# Designing a minibinder against a Eubacteriales transcriptional repressor

The site on this transcriptional repressor from Eubacteriales poses a mixed chemical problem. A β-strand offers backbone groups that need hydrogen-bond partners, while hydrophobic and charged side chains lie close together around it. A binder must compensate for the water it displaces from the polar groups.

Target sequence: MGKHRNLIFEIIKDSSEHMTAEEIFMKAKKEQPSIAMGTVYRNLGLMTADGEIRRISMPDSPDRYDKSVSPHEHLICANCGKLSDVSVPDLKAYLAKQIDIEILAYELNLKYICNECKSQMVPEEV

Starting binder, 66 residues: QDERIVFYFDDPADDAEVELNLLFRDPDGRVFRITVEMPAEGNPFVIRASDLRDALRARIREALAQ

Folding the sequences together gives this model.
């Protein structure tokens, strides 16, 4: 529980990025070289279940992890994967009222091409 | 009624797509995961909440028909 969980939590808390388990592992390994990938996965599962962090699931991409207080709505660059939080007030309540089936979770993503990636797609002069 | 979902962000974009991932449970206790995709309008990007609702209902019906 102690040192590995705390290290993983601090990595997630201190990051401005929404990291995959592998990215978290690479940062954790720099601080504690003996840490195993399995230890990272177990702690991510426990912290998600406890509500300390949030797992962001996508159909065709590895899960990403984030601070628990973030909304379930994101902006995602379809080219580079840059991810930012957005707010869609009352979406959960709206969906719950309008959909007559038990909703366990949702994630809403706006997929776009960020300005940095657009610059790379435009041919450069010289 | 015909509420709009509006996205505000610093990176303007010409076109965007809204993707909703939904985890749901049917009355028999089976768990399903579906994805709904739809275009977003304008700048800031806007979708109608009723369009999202209708797309979700259609995909839920498809999944349950399996």
């Amino acid at each position: 529980m102690g040192k590995h969980r705390n290290l993983i939590f601090e990595i997630i808390k201190d990051s401005s990025e929404h990291m995959t388990a592998e990215e978290i592992f690479m940062k954790a390994k720099k601080e504690q070289p003996s840490i195993a990938m399995g230890t990272v996965y177990r702690n991510l599962g426990l912290m998600t279940a406890d509500g300390e962090i949030r797992r962001i699931s996508m159909p065709d991409s590895p899960d990403r992890y984030d601070k628990s207080v973030s909304p379930h709505e994101h902006l995602i660059c379809a080219n580079c994967g840059k991810l930012s939080d957005v707010s869609v007030p009352d979406l959960k309540a709206y969906l719950a009222k309008q959909i007559d089936i038990e909703i366990l979770a949702y994630e809403l993503n706006l997929k776009y091409i960020c300005n940095e990636c657009k610059s790379q797609m435009v041919p450069e002069e010289v | 009624q015909d509420e709009r979902i509006v996205f505000y962000f610093d990176d303007p974009a010409d076109d965007a797509e809204v993707e909703l991932n939904l985890l749901f449970r049917d009355p028999d206790g089976r768990v399903f995961r579906i994805t709904v995709e739809m275009p977003a309008e304008g700048n800031p990007f806007v979708i109608r909440a009723s369009d999202l609702r209708d797309a979700l209902r259609a995909r839920i019906r498809e999944a349950l028909a399996q």

The binder pairs its second strand with the target's strand, while its other strands and its helix cover the neighbouring surface. All structures and changes in binding described here are computed predictions, not measurements. Every mutation is in the binder.

## Design 1

Next to the starting design, the variant with phenylalanine 7 to tyrosine, leucine 20 to glutamate and phenylalanine 45 to tryptophan is predicted to bind far worse. The original strand residues cover a hydrophobic patch around target Leu108 and Leu110. No reliable complex emerges, but burying a charge there is a plausible cause.

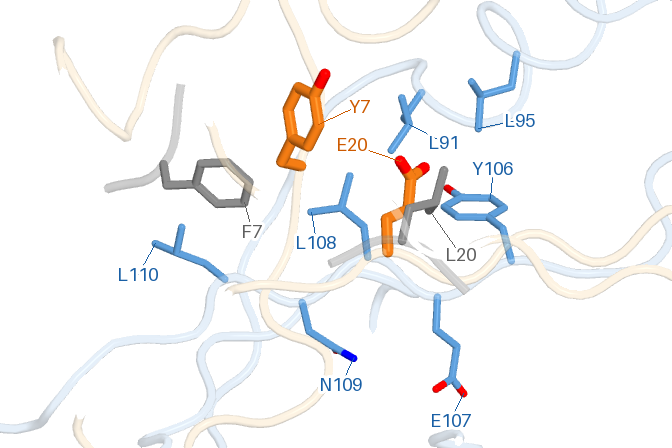
Phenylalanine 7 to tyrosine and leucine 20 to glutamate, overlaid on the earlier pose, with old side chains gray, new ones orange and target residues, including Tyr106 and Leu108, blue. These views use one predicted model apiece and draw its polar contacts as dashes; only those that persist from model to model count as bonds in the text.

## Design 2

With arginine 25 to leucine, threonine 35 to isoleucine and serine 50 to isoleucine in place, the binder is predicted to fall far behind the starting design. Its placement becomes uncertain. Positions 35 and 50 contribute little contact, so suspicion falls on Arg25, whose salt bridge to target Glu102 leucine cannot reproduce.

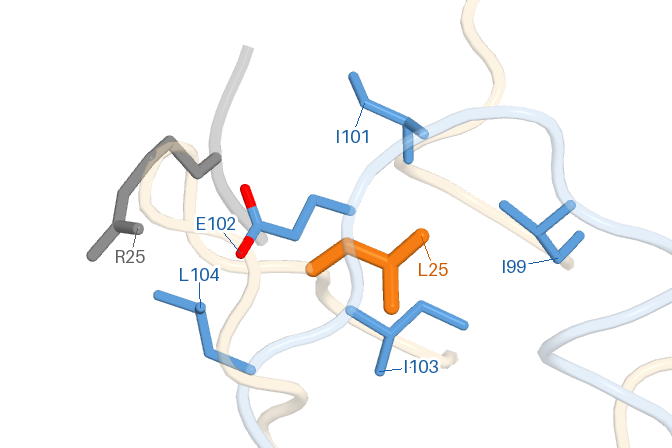
Arginine 25 to leucine, overlaid on the earlier pose near target Glu102 and Leu104.

## Design 3

Here glutamate 3 to isoleucine, glutamate 17 to glutamine and arginine 53 to histidine are examined. Predicted binding is diminished. Ile3 reaches target Asp90 and Tyr94, His53 adds target Ile99, and Gln17 keeps its backbone bond. Lost packing elsewhere, on target Leu108, Leu110 and Tyr112, may outweigh the gains.

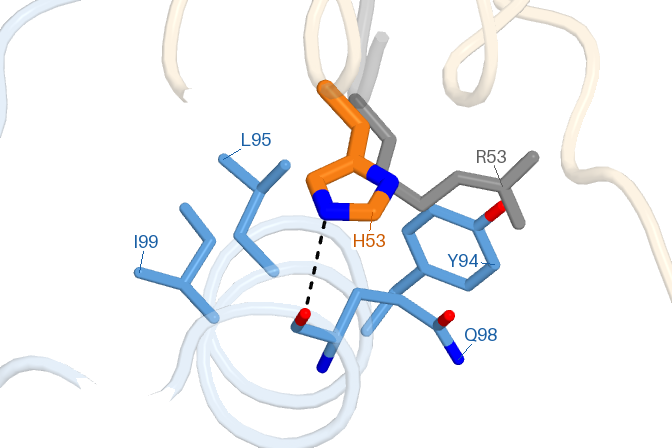
Arginine 53 to histidine near target Gln98 and Ile99.

## Design 4

Phenylalanine 24 to lysine and leucine 64 to glutamate are expected to leave the binder holding less tightly. Lys24 still lies against target Ile101, while the helix loses its faint contact at position 64. Both mutations put charge near a hydrophobic side chain, which probably suits it poorly.

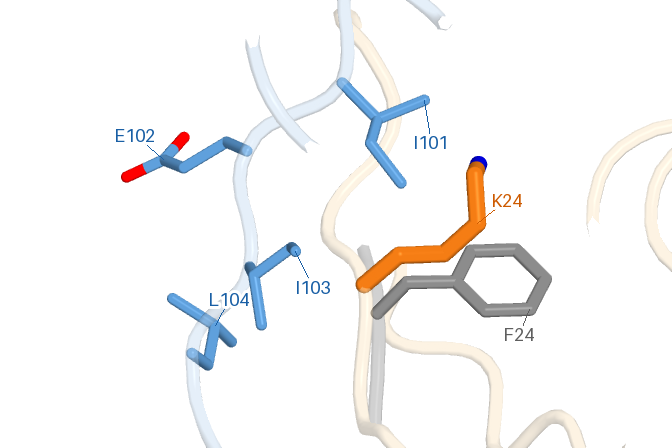
Phenylalanine 24 to lysine near target Ile101 and Ile103.

## Design 5

When aspartate 11 to arginine, glutamate 19 to asparagine and aspartate 26 to glutamate enter the binder, predicted affinity falls sharply. No dependable structure results. Neutral asparagine cannot retain the salt bridge from Glu19 to target Lys111, and Arg11 may be repelled by target lysines near its loop.

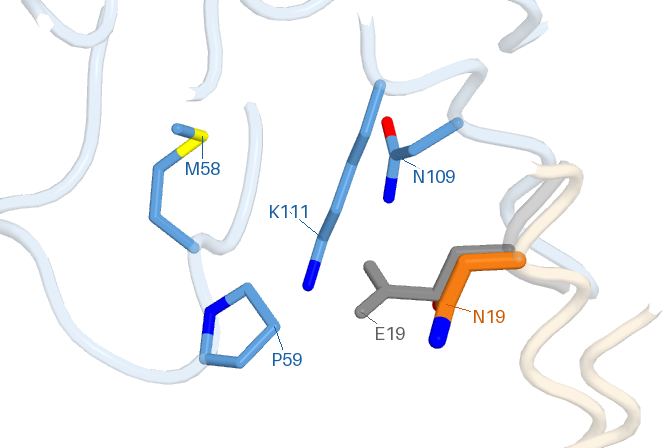
Glutamate 19 to asparagine near target Asn109 and Lys111.

## Design 6

Modelling indicates that phenylalanine 7 to methionine, glutamate 19 to tyrosine and leucine 22 to phenylalanine greatly weaken the interface, leaving its geometry unresolved. The charge facing target Lys111 is again removed, and a rigid ring may fit poorly where Leu22 meets target Ile103.

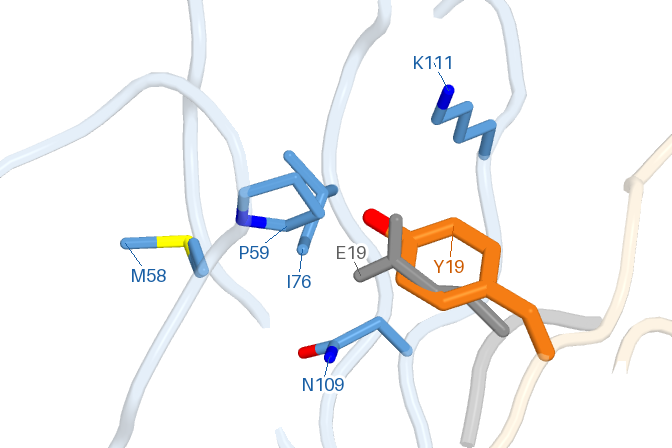
Glutamate 19 to tyrosine near target Asn109 and Lys111.

## Design 7

Next to the best design so far, still the starting one, the variant with aspartate 15 to arginine and phenylalanine 24 to isoleucine is predicted to bind about equally well. Loop position 15 only grazes target Tyr112 with either charge. Ile24 contacts target Ile101 and Ile103, suggesting that an aliphatic side chain can replace the ring.

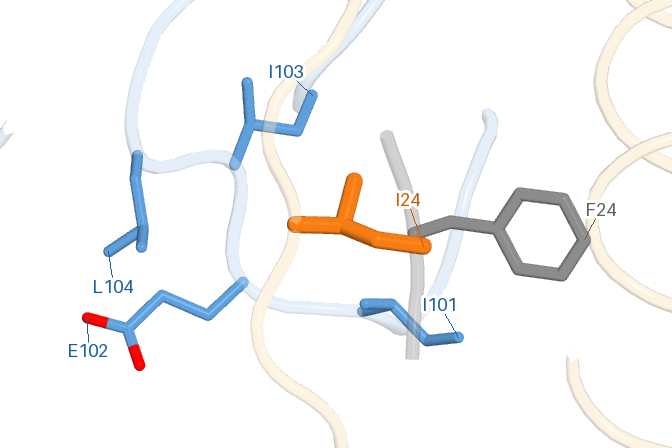
Phenylalanine 24 to isoleucine near target Ile101 and Ile103.

## Design 8

With proline 12 to glutamate and alanine 13 to leucine in place, the binder roughly matches the best design so far in predicted binding. The loop gains a backbone hydrogen bond and, through Asp14, a salt bridge to target Lys118. Leu13 keeps contact with target Tyr112, but Asp11 loses it, perhaps offsetting the gains.

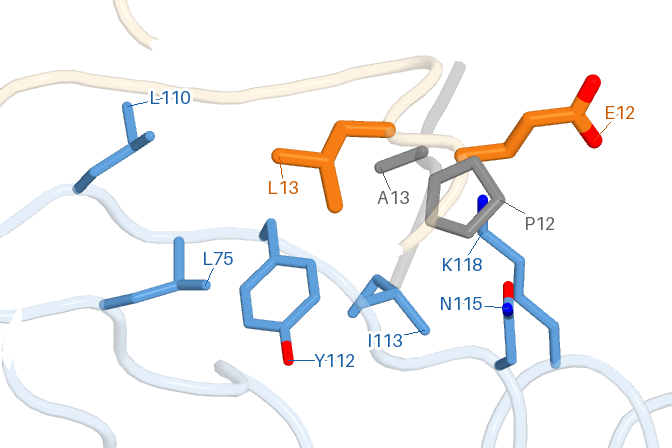
Proline 12 to glutamate and alanine 13 to leucine near target Tyr112 and Lys118.

## Design 9

Here asparagine 21 to leucine and leucine 56 to tyrosine are examined. Computed binding is greatly diminished. Leu21 keeps the backbone bond to target Glu107, and Tyr56 still meets target Ile99. Other helix contacts with target Tyr94 and Gln98 disappear, hinting that the bulky ring displaces the helix, though this hardly explains so large a loss.

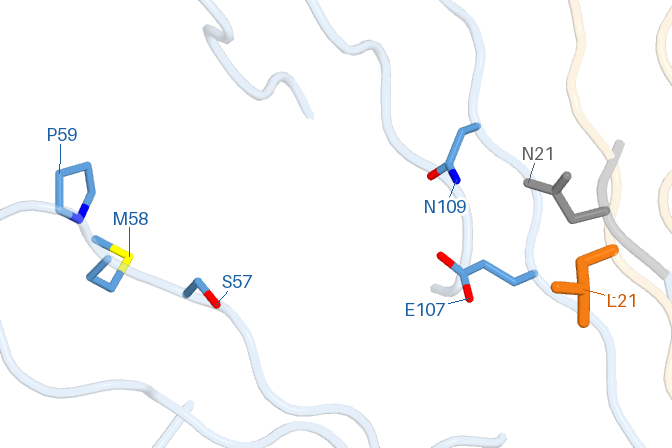
Asparagine 21 to leucine near target Glu107 and Asn109.

## Design 10

Aspartate 11 to glutamate, alanine 49 to lysine and isoleucine 60 to valine are expected to leave the binder holding more tightly. Asp11 simply rests against target Tyr112. Glu11, one methylene longer, forms a salt bridge with target Lys82 and hydrogen bonds to target Tyr112 and the Asn115 backbone.

In the helix, Lys49 preserves the contacts with target Tyr94, and Val60 shifts from target Ile101 to Ile99. Glutamate's reach is the likeliest explanation, although its effect is not isolated. All three mutations are carried forward.

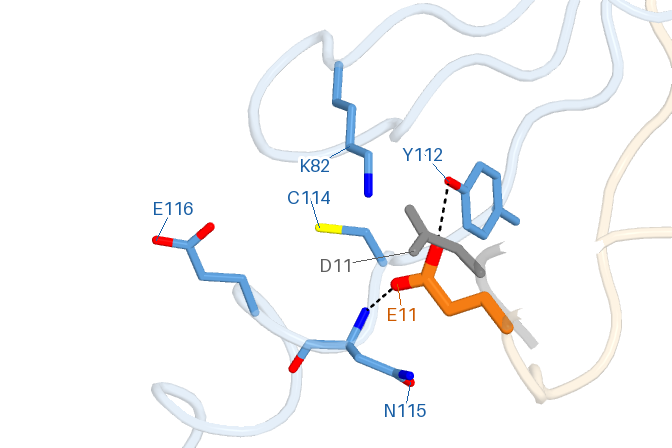
Aspartate 11 to glutamate near target Lys82, Tyr112 and Asn115.

## Design 11

When glutamate 17 to leucine and valine 31 to glutamate enter this new background, predicted affinity holds about level. Position 17 bonds to target Lys111 through its backbone, which leucine also supplies, and Glu31 still touches target Leu104. Neither mutation is kept.

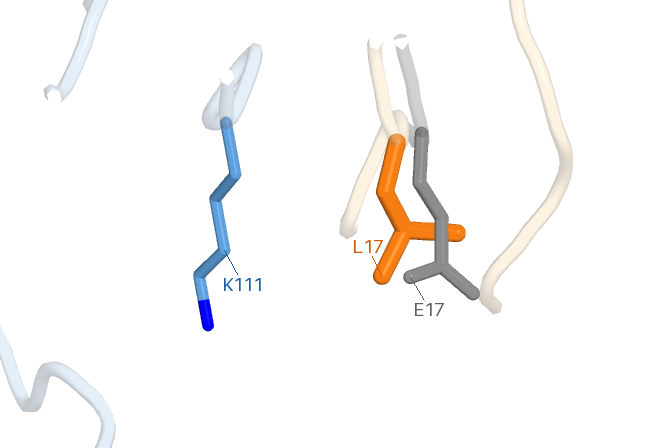
Glutamate 17 to leucine near target Lys111.

## Design 12

Modelling indicates that leucine 22 to alanine and leucine 23 to phenylalanine weaken the interface. Alanine appears too short to cover target Ile103 as leucine does. Phe23 retains its backbone bonds but stops packing against target Leu104, suggesting that strand pairing needs support from fitted side chains.

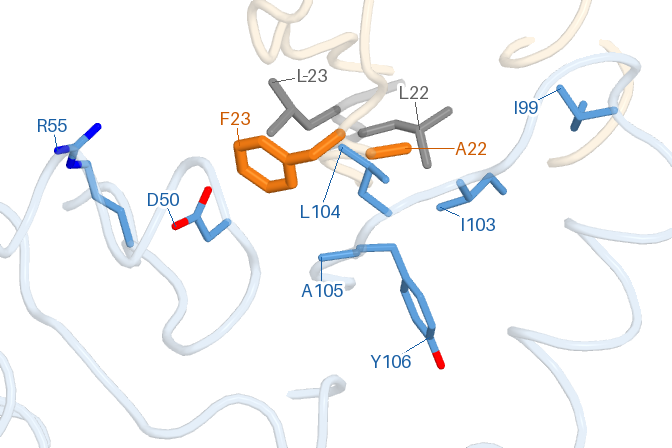
Leucine 22 to alanine and leucine 23 to phenylalanine near target Ile103, Leu104 and Ala105.

## Design 13

Next to the best design so far, the variant with glutamate 17 to aspartate, glutamate 19 to aspartate and leucine 56 to lysine is predicted to bind far worse. It finds no convincing placement. Aspartate keeps the charge but is shorter and less suited to strands, while lysine would bring charge against hydrophobic target Leu95 and Ile99.

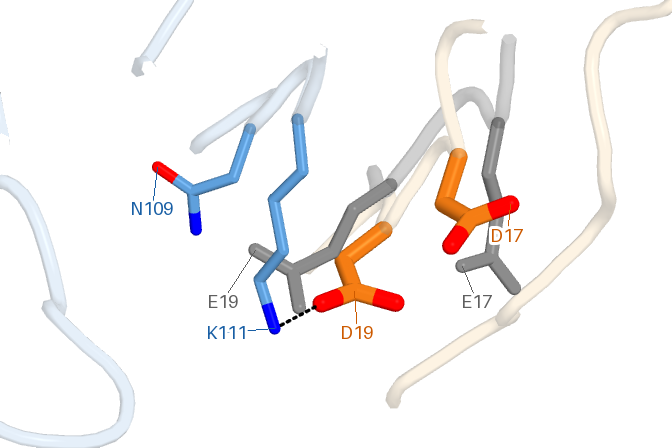
Glutamate 17 to aspartate and glutamate 19 to aspartate near target Asn109 and Lys111.

## Design 14

With phenylalanine 7 to serine, glutamate 19 to proline and arginine 57 to tyrosine in place, the binder is predicted to badly underperform the best design so far. The new contacts are uncertain. Proline lacks an amide hydrogen and probably disrupts pairing with target Asn109, while serine offers little to cover target Val86, Leu108 and Leu110.

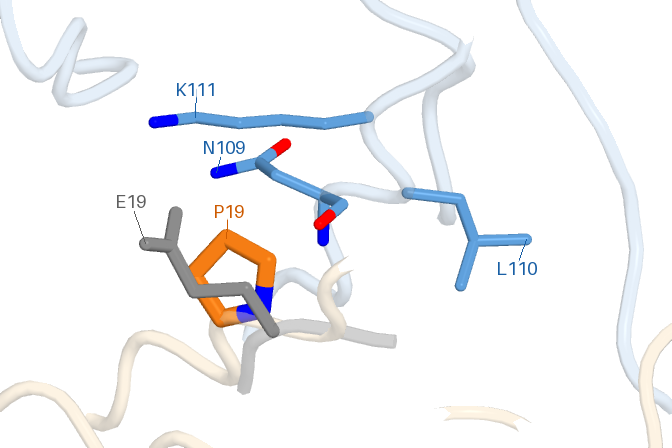
Glutamate 19 to proline near target Asn109, Leu110 and Lys111.

## Design 15

Here leucine 23 to tyrosine, valine 31 to proline and arginine 57 to glutamate are examined. Predicted binding is diminished. Tyr23 preserves leucine's contacts, so the other mutations seem likelier causes. Pro31 leaves target Leu104 and may distort the third strand, while Glu57 exchanges hydrogen bonds with target Gln98 for packing against target Ile99.

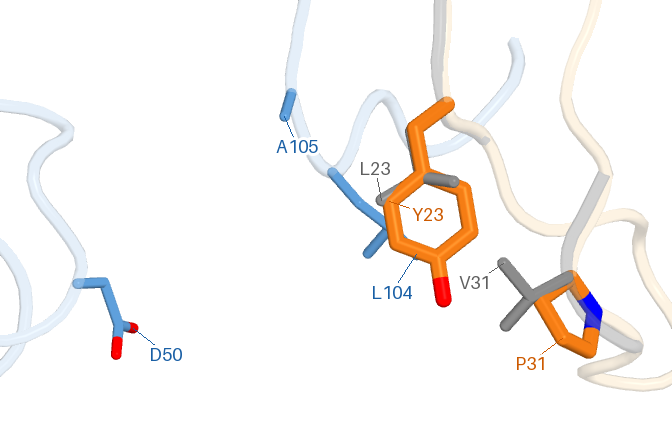
Leucine 23 to tyrosine and valine 31 to proline near target Leu104 and Ala105.

## Design 16

Alanine 16 to methionine and valine 18 to phenylalanine are expected to leave the binder holding about as tightly. These strand positions keep their respective partners, target Leu110 and Leu108, and Met16 also reaches target Tyr112. The extra bulk seems tolerated without clear benefit and is not retained.

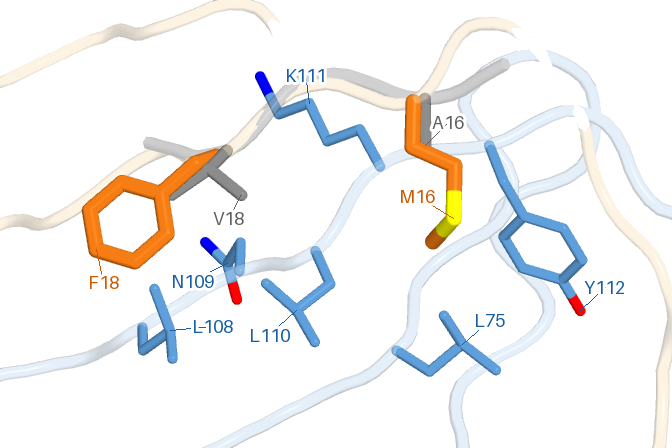
Alanine 16 to methionine and valine 18 to phenylalanine near target Leu108, Leu110 and Tyr112.

## Design 17

When phenylalanine 7 to leucine and phenylalanine 9 to proline enter the binder, predicted affinity rises. Leu7 keeps target Val86 and Leu110 and trades Leu108 for Val88. Pro9 gives up nearly all the former packing against target Leu75, Leu110 and Tyr112.

Meanwhile, in the fourth strand, Phe45 gains target Leu75 and Ile47 gains target Leu110. Removing two large rings may let that strand settle closer, and proline may stiffen its loop. Both mutations are carried forward.

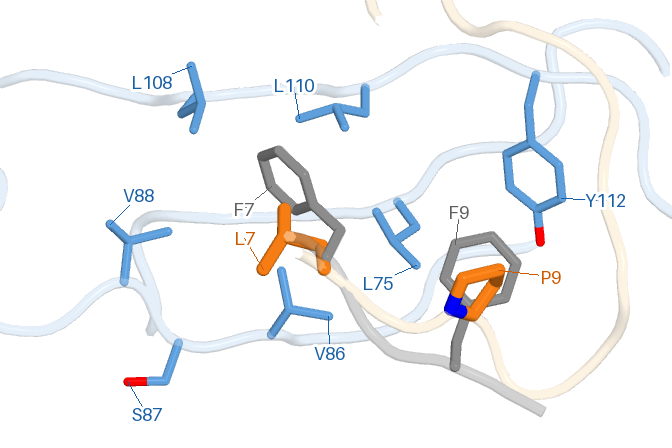
Phenylalanine 7 to leucine and phenylalanine 9 to proline near target Leu75, Val86, Val88 and Leu110.

## Design 18

Modelling indicates that leucine 7 to phenylalanine, leucine 20 to glutamate and leucine 56 to alanine greatly weaken the interface. Glu20 hydrogen-bonds to target Tyr106 but abandons target Leu95 and Leu108, and Ala56 scarcely reaches target Ile99. With Phe7 restored, the fourth strand's recent gains are also absent. The polar bond probably cannot repay so much lost hydrophobic packing.

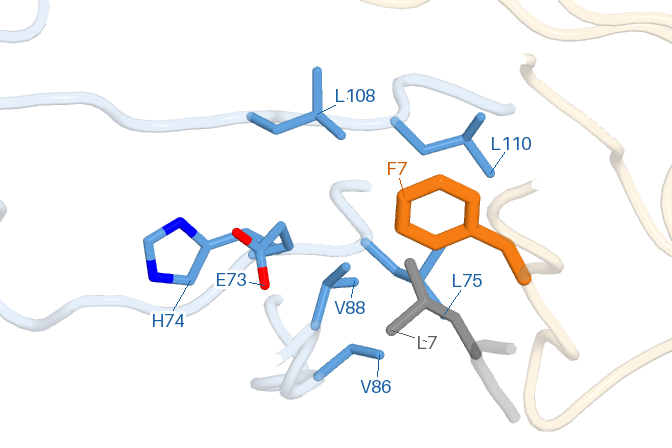
Leucine 7 to phenylalanine near target Leu75, Leu108 and Leu110.

## What the predictions favor

Design 17 is the best overall and is predicted to bind far better than the start. It carries Leu7, Pro9, Glu11, Lys49 and Val60.

Final sequence: QDERIVLYPDEPADDAEVELNLLFRDPDGRVFRITVEMPAEGNPFVIRKSDLRDALRARVREALAQ

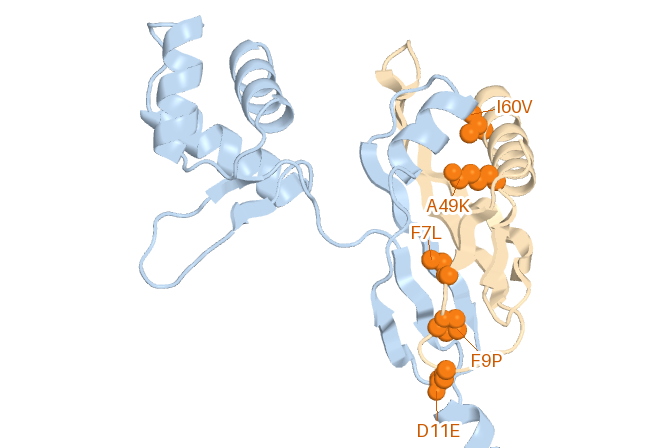
The final complex, with the target pale blue, the binder pale orange and side chains that differ from the start as orange spheres.

The predictions favor an unbroken strand, with binder positions 17, 19, 21, 23 and 25 bonding to the target backbone between Glu102 and Lys111. Beside it they favor fitted hydrophobic side chains over sheer bulk: Leu7, Phe45 and Ile47 around target Leu110, Leu20 and Leu56 against target Leu95, Leu22 against target Ile103, and phenylalanine or isoleucine at position 24.

Complementary charges complete the interface, with binder Glu11, Asp14, Glu19 and Arg25 meeting target Lys82, Lys118, Lys111 and Glu102, respectively. Because the mutations come in groups, individual preferences remain inferences. On that basis, the predictions argue against charge at positions 20, 24 and 56, much larger or smaller residues at 22 and 56, proline within the strands, and replacing Glu19.